Client: My target is the bacterial flagellar protein FlbD, and my binder is a nanobody.

Target sequence: MIKVKRLNGKEFVVNSDLILYVEETPDTVITLTTGQKIVVAETVDEIIDKVVDFKSKPIMYIRKMEGKEV

Starting nanobody: QVQLVESGGGLVQAGGSLRLSCAASRYSYDRLAMAWFRRAPGKEREFVAAINLNDGSTYYADSVKGRFTISRDHAKNTVSLQMNSLRPEDTAVYYCAIRIIIKTGKYMHIRLYWGQGTRVTVSA

The two are predicted to dock like this:
């Protein structure tokens, strides 16, 4: 789980293991494996840093993605 | 595309040990986690062990806790699974998987890749 901000500054939590891709166009848009898209205030580099720094339990997400191509 | 190569499988008697290794092709992107899964004949694939590649935290299925140890080799960019006190029910094809970040400019994605598997057979 990583904490991110909407453009209005409201904070929310994203399950980083559900992140499929992130792109700045020009706002940062997170696309989840569910197809949901979320606009955030962070840059792609800031999202990468948060994902890399997050101490998660990878077992849950690796198991959930076991039979699926991502 | 990432390639994963498992090695170290084979035939061993109950109570014995094996060490599996998983090597990934060279990358220029961040690695998040590596894991081992196994598939016994007639059964679904099940989680065995995982390691967070950023902080070194490890996780184990209850069925292998205390007998198996996942570790990484700092020099060789590999992850190993030390399997001790093996039992016939540990017989399976063992797969490694890796979760990585791939970044291009202002675009990134997170992918999960699987190896082809290595067979472990534990005889009574």
């Amino acid at each position: 789980m990583i904490k991110v901000k909407r453009l209005n500054g409201k904070e929310f939590v994203v399950n980083s293991d559900l992140i499929l891709y992130v792109e700045e166009t020009p706002d940062t848009v997170i696309t989840l494996t569910t197809g949901q898209k979320i606009v955030v205030a962070e840059t792609v580099d800031e999202i990468i840093d948060k994902v890399v720094d997050f101490k998660s339990k990878p077992i849950m997400y690796i198991r959930k993605m076991e039979g699926k191509e991502v | 595309q990432v390639q994963l190569v498992e090695s170290g499988g084979g035939l061993v008697q109950a109570g014995g040990s094996l060490r599996l290794s998983c090597a990934a092709s060279r990358y220029s992107y961040d690695r998040l986690a590596m894991a081992w899964f196994r598939r016994a004949p007639g059964k679904e694939r099940e989680f065995v062990a995982a390691i967070n590649l950023n902080d070194g935290s490890t996780y184990y299925a209850d069925s292998v806790k205390g007998r198996f140890t996942i570790s990484r080799d700092h020099a060789k960019n590999t992850v190993s699974l030390q399997m001790n006190s093996l039992r016939p029910e540990d017989t399976a094809v063992y797969y490694c998987a890796i979760r990585i970040i791939i970044k291009t400019g202002k675009y990134m994605h997170i992918r999960l890749y699987w190896g082809q598997g290595t067979r472990v057979t534990v005889s009574a």

Where do they meet?

Consultant: The nanobody's CDR3 loop pairs with the target strand from L20 to E24, beside a helix presenting V44, I48 and V52. CDR1, CDR2 and the framework also meet the target's tail, from K55 onward. Numbering is sequential along each chain, not an antibody scheme. All structures and outcomes here are computed, and none is confirmed by experiment.

Client: With the start as the reference, what does L112D do? That CDR3 leucine rests against target M65.

Consultant: The modelled interaction gets much weaker, and the nanobody can no longer be placed reliably. In this background, putting a charge where a hydrophobic contact was is probably costly.

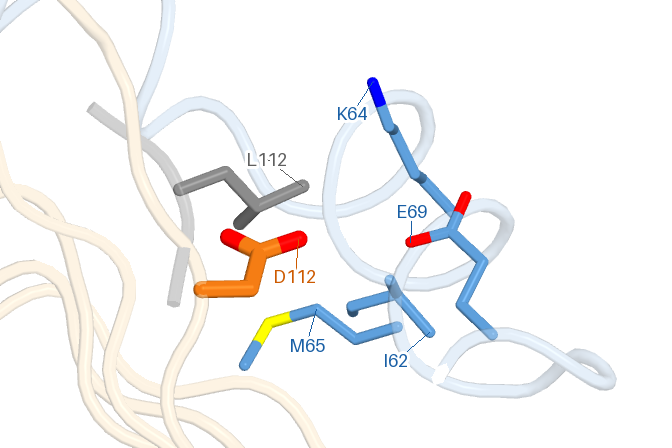
L112D near target I62, M65 and E69, with the old side chain gray, the new one orange and target residues blue. Here and below, any dashes link polar atoms that lie close in one sampled model; the discussion ignores those that don't recur across predictions.

Client: What about D30I in CDR1, where the aspartate touches target V52?

Consultant: This candidate is a better predicted binder and becomes the reference. I30 only grazes target I48 and V52, while binder I101 gains contact with target V51 and binder R45 forms a salt bridge with target E69. Removing a charge beside a hydrophobic helix face may matter more than any direct packing.

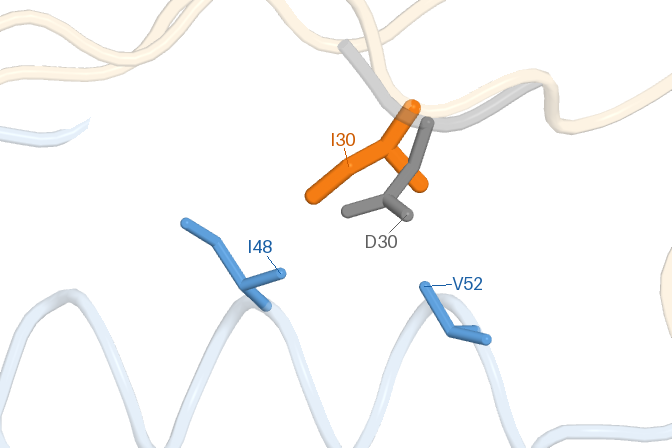
D30I beside target I48 and V52.

Client: And Y107D/L112I? Binder Y107 lies against target Y21 and E23, and binder L112 now meets target I59 and V70.

Consultant: The modelled interaction gets weaker. D107 loses target Y21 and sits near the similarly charged E23, while I112 meets target I62 and M65. Repulsion and lost aromatic contact are plausible causes, although the two replacements cannot be separated.

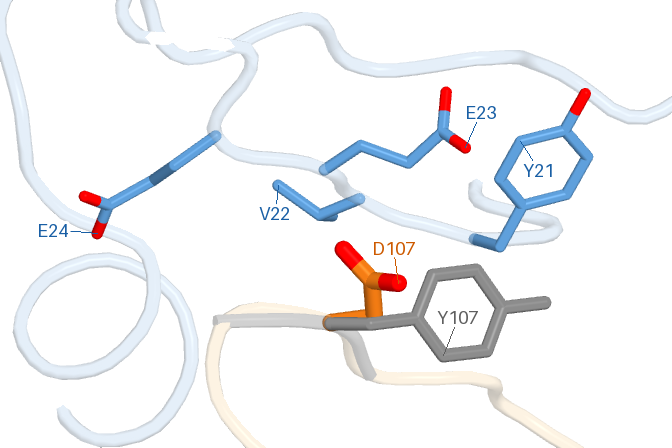
Y107D beside target Y21 through E24.

Client: How does Y107R/M108F fare? Alongside that tyrosine, binder M108 touches target Y21, V22, V44 and I48, with a backbone hydrogen bond to V22.

Consultant: Predicted binding is about the same, so the reference stays. R107 retains both of the tyrosine's partners. F108 keeps the backbone bond and reaches target I47, but leaves Y21. Both replacements could be neutral, or their effects could cancel.

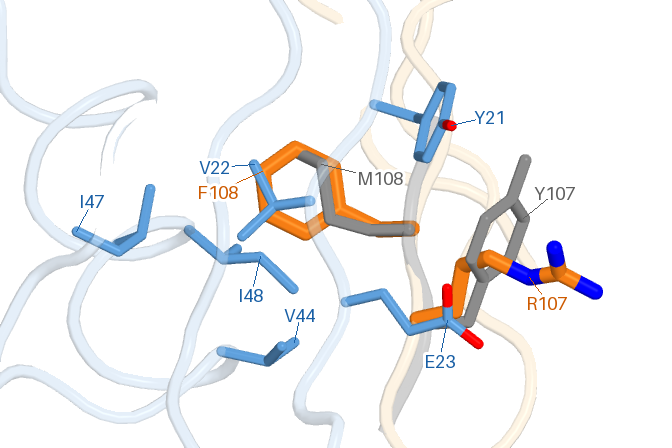
Y107R/M108F among target Y21, V22, E23, V44, I47 and I48.

Client: What happens with I100V/H109E? Binder I100 has no consistent target partner, and H109 leans on target Y21.

Consultant: The modelled interaction gets stronger, and both replacements join the reference. V100 still lacks a partner and E109 still touches target Y21, while binder L112 adds target I62 and E69. The local contacts do not explain the gain, and neither replacement can take sole credit.

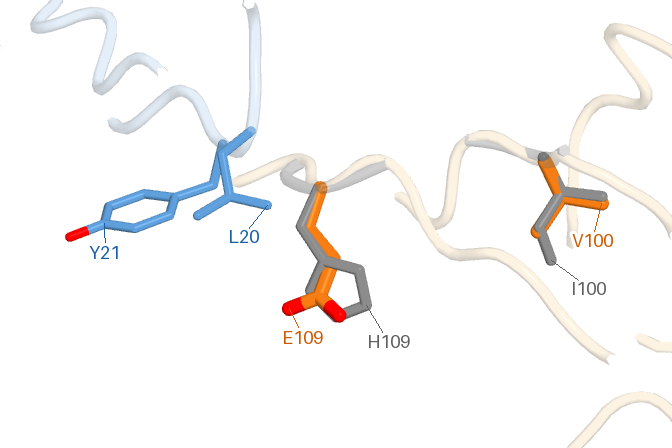
I100V/H109E with target L20 and Y21.

Client: Consider Y59L/L112M. Y59 in CDR2 touches target P58, and L112 contacts target I59, I62, E69 and V70.

Consultant: The modelled interaction is essentially unchanged, and the pair is not kept. L59 still meets target P58, but M112 has no lasting contact. The nanobody shifts, and its A33, A35 and F37 leave target I59. This suggests that the tail can accommodate more than one arrangement.

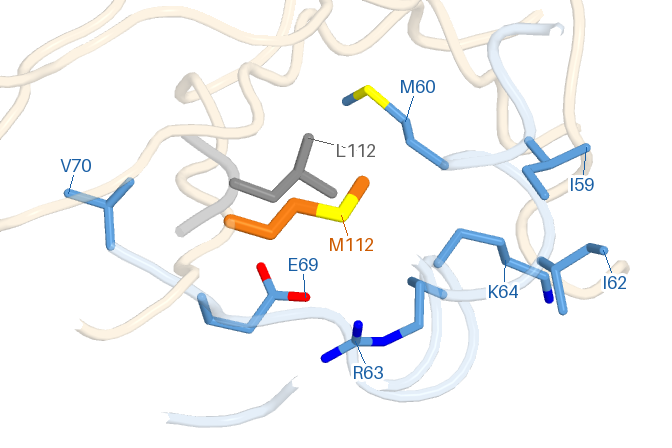
L112M near target I59, I62, E69 and V70.

Client: Binder E109 sits against target Y21. What does E109F give?

Consultant: A far poorer predicted binder. F109 still touches Y21, but binder R99 loses its hydrogen bond to target V70, and binder L112 loses target E69. The bulky ring may disturb how CDR3 meets the tail. An aromatic neighbour on the target does not necessarily call for an aromatic partner.

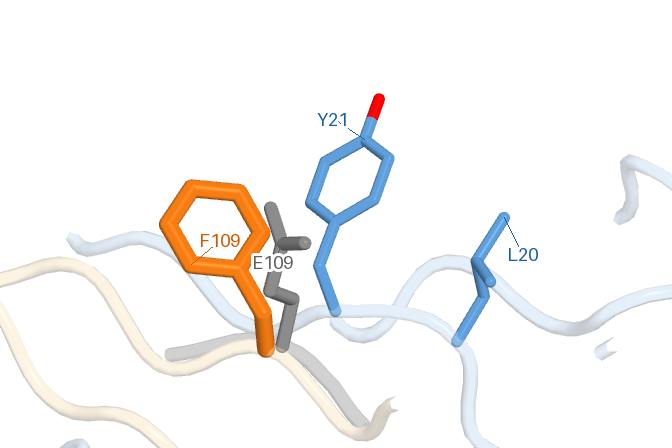
E109F beside target L20 and Y21.

Client: And R99P/E109D? Besides E109's contact with target Y21, this involves binder R99, which touches target I59, lies near R63 and bonds to the V70 backbone.

Consultant: The modelled interaction gets much weaker, leaving no dependable arrangement to inspect. Proline removes arginine's hydrogen bonding and restricts the backbone, which could distort the base of CDR3. The shorter acid at 109 may contribute too.

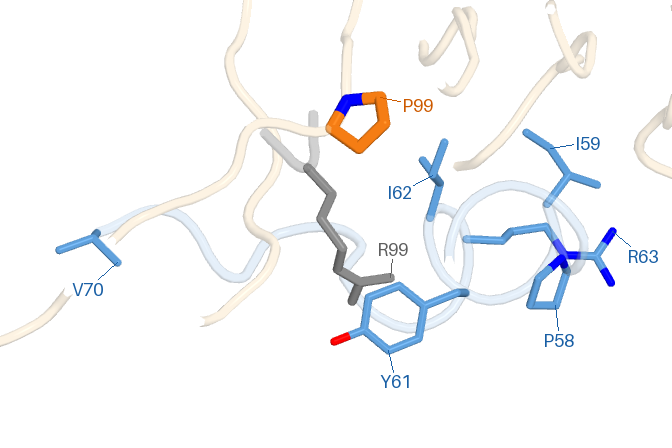
R99P near target I59, R63 and V70.

Client: What about M34L/E109L? Binder M34 only brushes target I59, and E109 has its contact with target Y21.

Consultant: This is a poorer predicted binder. L34 has no stable partner, while L109 touches target L20 as well as Y21. Binder A33, A35 and F37 lose target I59, though Y59L/L112M tolerates that loss, so the cause is uncertain. Extra hydrophobic contact at 109 does not appear to compensate.

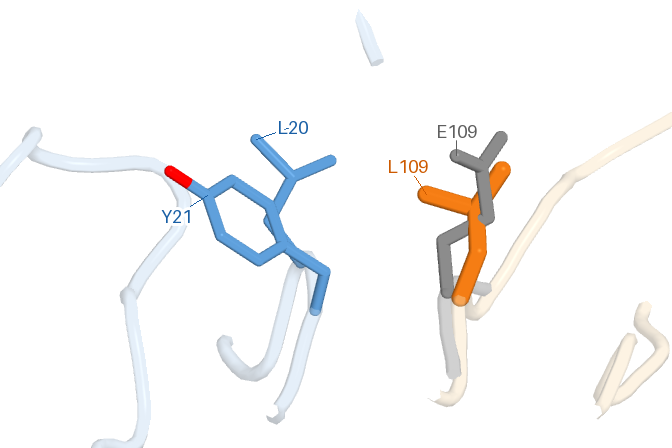
E109L beside target L20 and Y21.

Client: How about K103M/I110W? K103 forms a salt bridge with target D45 and touches I48. Binder I110 contacts target I19 and pairs with the L20 backbone.

Consultant: The modelled interaction gets far weaker, and the binding geometry becomes uncertain. Methionine cannot keep the salt bridge, and tryptophan may be too large beside the paired strands. Either could be responsible.

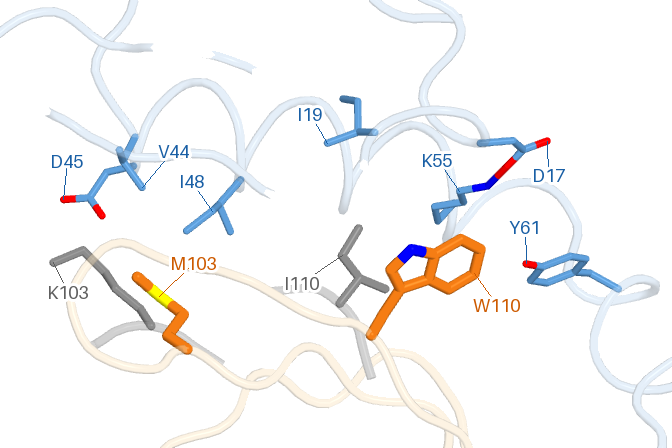
K103M/I110W with target I19, D45 and I48.

Client: Take R99Y/E109S, where R99 contacts target I59 and V70, and E109 contacts target Y21.

Consultant: The candidate is a poorer predicted binder. Y99 meets target Y61 instead, and S109 keeps target Y21. Binder A33 and A35 lose target I59, and binder R45 loses its salt bridge to target E69. Tyrosine may rearrange the tail, but serine's share is unknown.

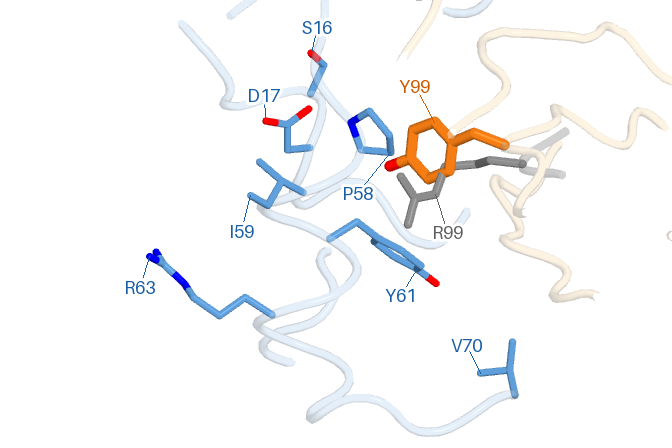
R99Y near target D17, I59, Y61, R63 and V70.

Client: What does M108F/L112D do? M108 touches target V22, V44 and I48, while L112 meets target I59, I62, E69 and V70.

Consultant: The modelled interaction gets stronger, making this the reference. F108 keeps methionine's contacts and adds target I47. D112 trades leucine's packing for a backbone hydrogen bond with target V70, and binder F37 gains target M60 and Y61. The ring plausibly fills the hydrophobic pocket better. Yet M108F brings no gain alongside Y107R, and L112D alone badly hurts the start, so the benefit seems to depend on the combination or the background.

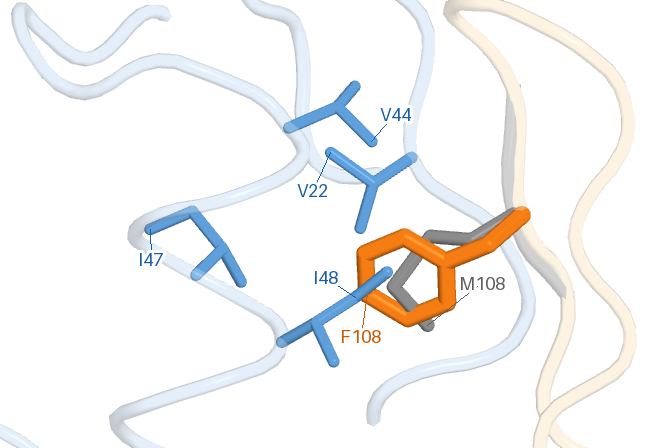
M108F among target V22, V44, I47 and I48.

Client: From there, what about F108L/R111T? F108 sits among target V22, V44, I47 and I48, and R111 lightly contacts target R63 and V70.

Consultant: It is a much poorer predicted binder, with no trustworthy placement. Leucine may underfill the pocket, although this pair cannot exclude an effect from losing the arginine.

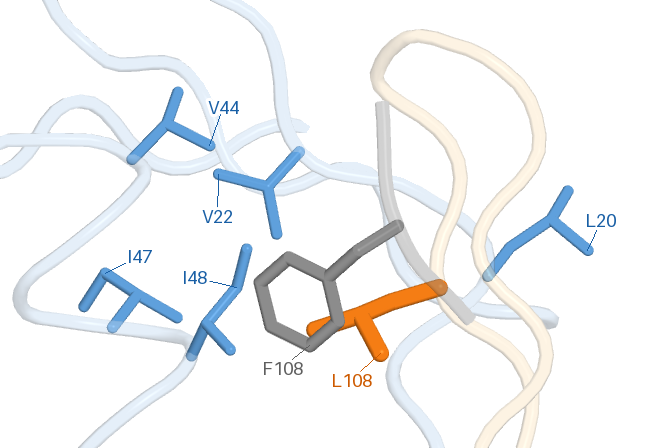
F108L with target L20, V22, V44, I47 and I48.

Client: And F108L alone, replacing the ring in that same pocket?

Consultant: Again the modelled interaction gets much weaker, and no reliable complex emerges. R111T is therefore not needed for the loss. Since methionine and phenylalanine both fit, hydrophobicity alone seems insufficient: branched leucine probably lacks the necessary reach or shape.

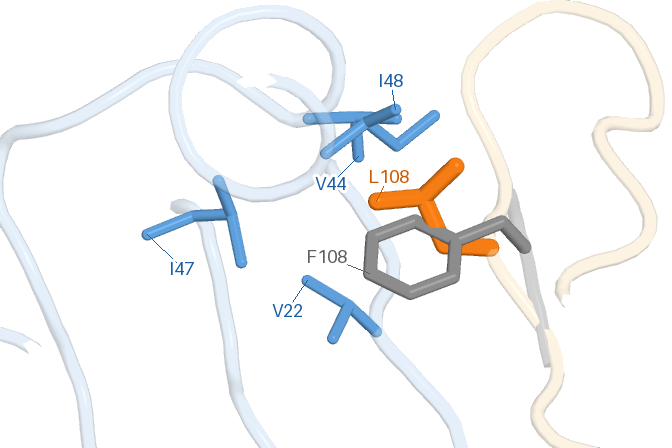
F108L laid onto the reference's pose, with target V22, V44, I47 and I48.

Client: What happens with R99L/Y107F? R99 now forms a salt bridge with target D17 and touches I59 and R63. Binder Y107 rests on target Y21 and E23.

Consultant: A far poorer predicted binder results. F107 keeps both partners, but L99 meets only target Y61. The nanobody shifts, its framework losing target I59 and gaining M65. Losing arginine looks the likelier cause, though the missing tyrosine hydroxyl is not examined separately.

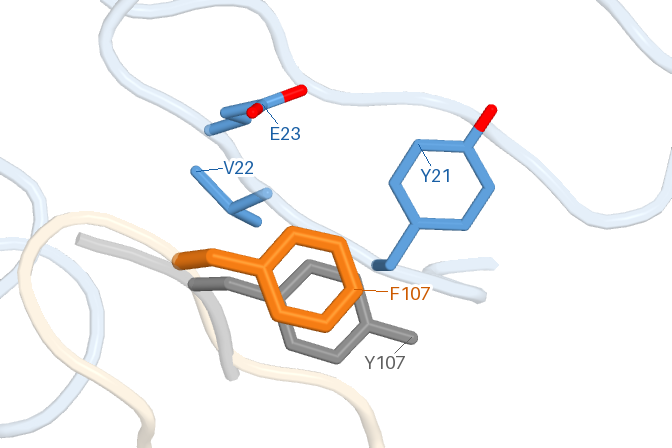
Y107F beside target Y21, V22 and E23.

Client: How does Y59M/K106N compare? Binder Y59 covers target K57 and P58, and K106 touches target E24 and pairs with its backbone.

Consultant: The modelled interaction gets weaker. M59 moves to target I59, while N106 preserves the E24 contacts. The cost could come from losing a ring against proline, or a positive charge near glutamate.

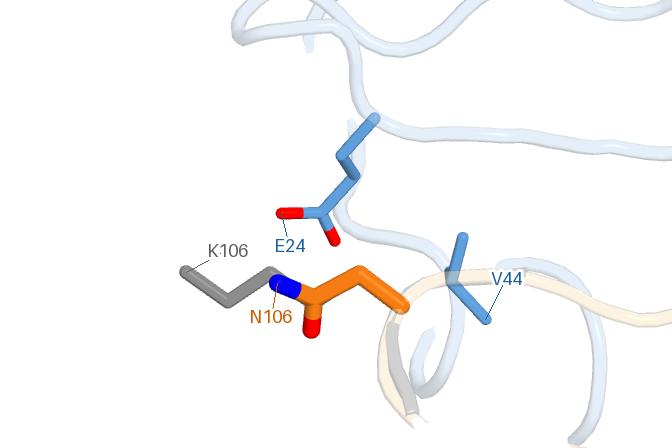
K106N with target E24 and V44.

Client: N54 in CDR2 makes a hydrogen bond to the backbone of target V52. What about N54I?

Consultant: Predicted binding stays about level, and the reference stands. I54 lies against target V52, while binder L32 loses target V51 and V52, and binder R99 loses its bridge to target D17. New hydrophobic contact may offset those losses, and that salt bridge appears dispensable here.

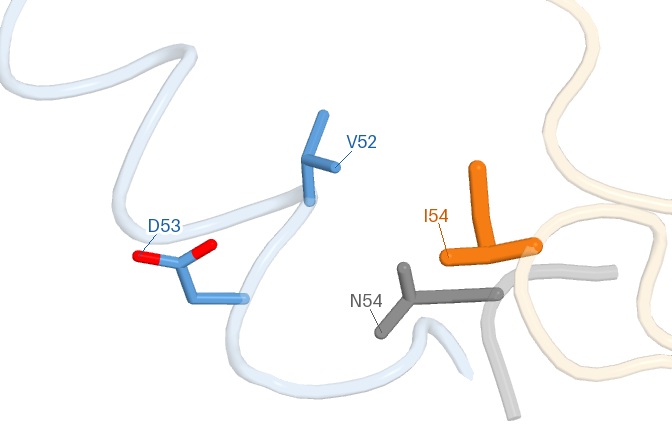
N54I beside target V52 and D53.

Client: And K103Y/Y107L? K103 engages target D45 and I48, and Y107 contacts target Y21 and E23.

Consultant: This is a much poorer predicted binder, whose position on the target is unresolved. Tyrosine cannot supply lysine's charge, and leucine lacks a flat ring. Both candidates that replace K103 fare badly, suggesting that its salt bridge matters, but each carries another replacement.

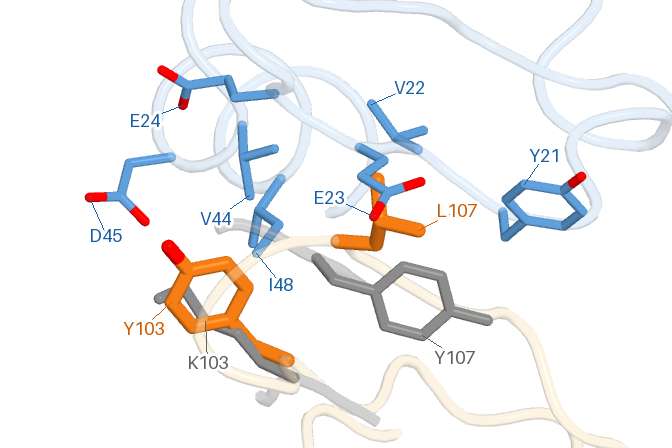
K103Y/Y107L laid onto the reference's pose, with target Y21, E23, D45 and I48.

Client: What about A33F/I51W? Binder A33 sits against target P58 and I59, and binder I51 just reaches P58.

Consultant: The modelled interaction gets weaker. F33 touches target P58 and Y61, while W51 finds no steady partner. The nanobody shifts, and its F37 exchanges target I59 and M60 for M65. The added bulk probably crowds the surface where the tail lies.

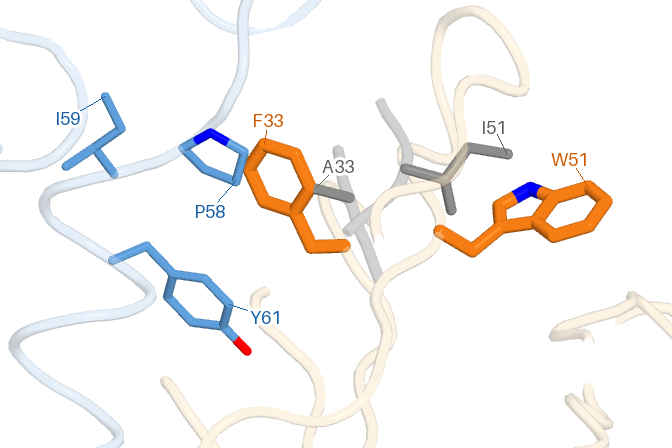
A33F/I51W near target P58, I59 and Y61.

Client: Which candidate ranks highest overall?

Consultant: The one carrying D30I/I100V/M108F/H109E/L112D. It is a far better predicted binder than the start, and its interface is modelled with confidence.

Its sequence: QVQLVESGGGLVQAGGSLRLSCAASRYSYIRLAMAWFRRAPGKEREFVAAINLNDGSTYYADSVKGRFTISRDHAKNTVSLQMNSLRPEDTAVYYCAIRVIIKTGKYFEIRDYWGQGTRVTVSA

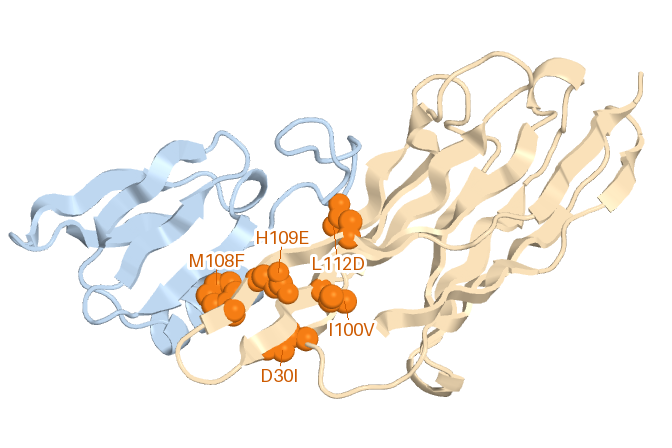
The whole complex, with the target pale blue, the binder pale orange and side chains that differ from the start as orange spheres.

Client: So what does this target want from a binder?

Consultant: The predictions favor a CDR3 whose backbone at 106, 108 and 110 pairs with target E24, V22 and L20. Position 108 also fills the pocket between strand and helix: phenylalanine fits, methionine is workable and leucine is strongly disfavored. Glutamate is preferred to phenylalanine at binder 109, and isoleucine to aspartate at binder 30.

With less certainty, because the evidence comes from paired replacements, they favor keeping binder K103 opposite target D45, arginine at 99, isoleucine at 110, and tyrosine or perhaps arginine at 107 against target Y21 and E23. Small binder residues at 33 and 35, with F37 nearby, receive the target's tail around P58 and I59.

They argue against an acid at binder 107, proline at 99 and added bulk at 33, 51 or 110. Aspartate at binder 112 is favored only in the company of other replacements, so it needs reassessing in any new background.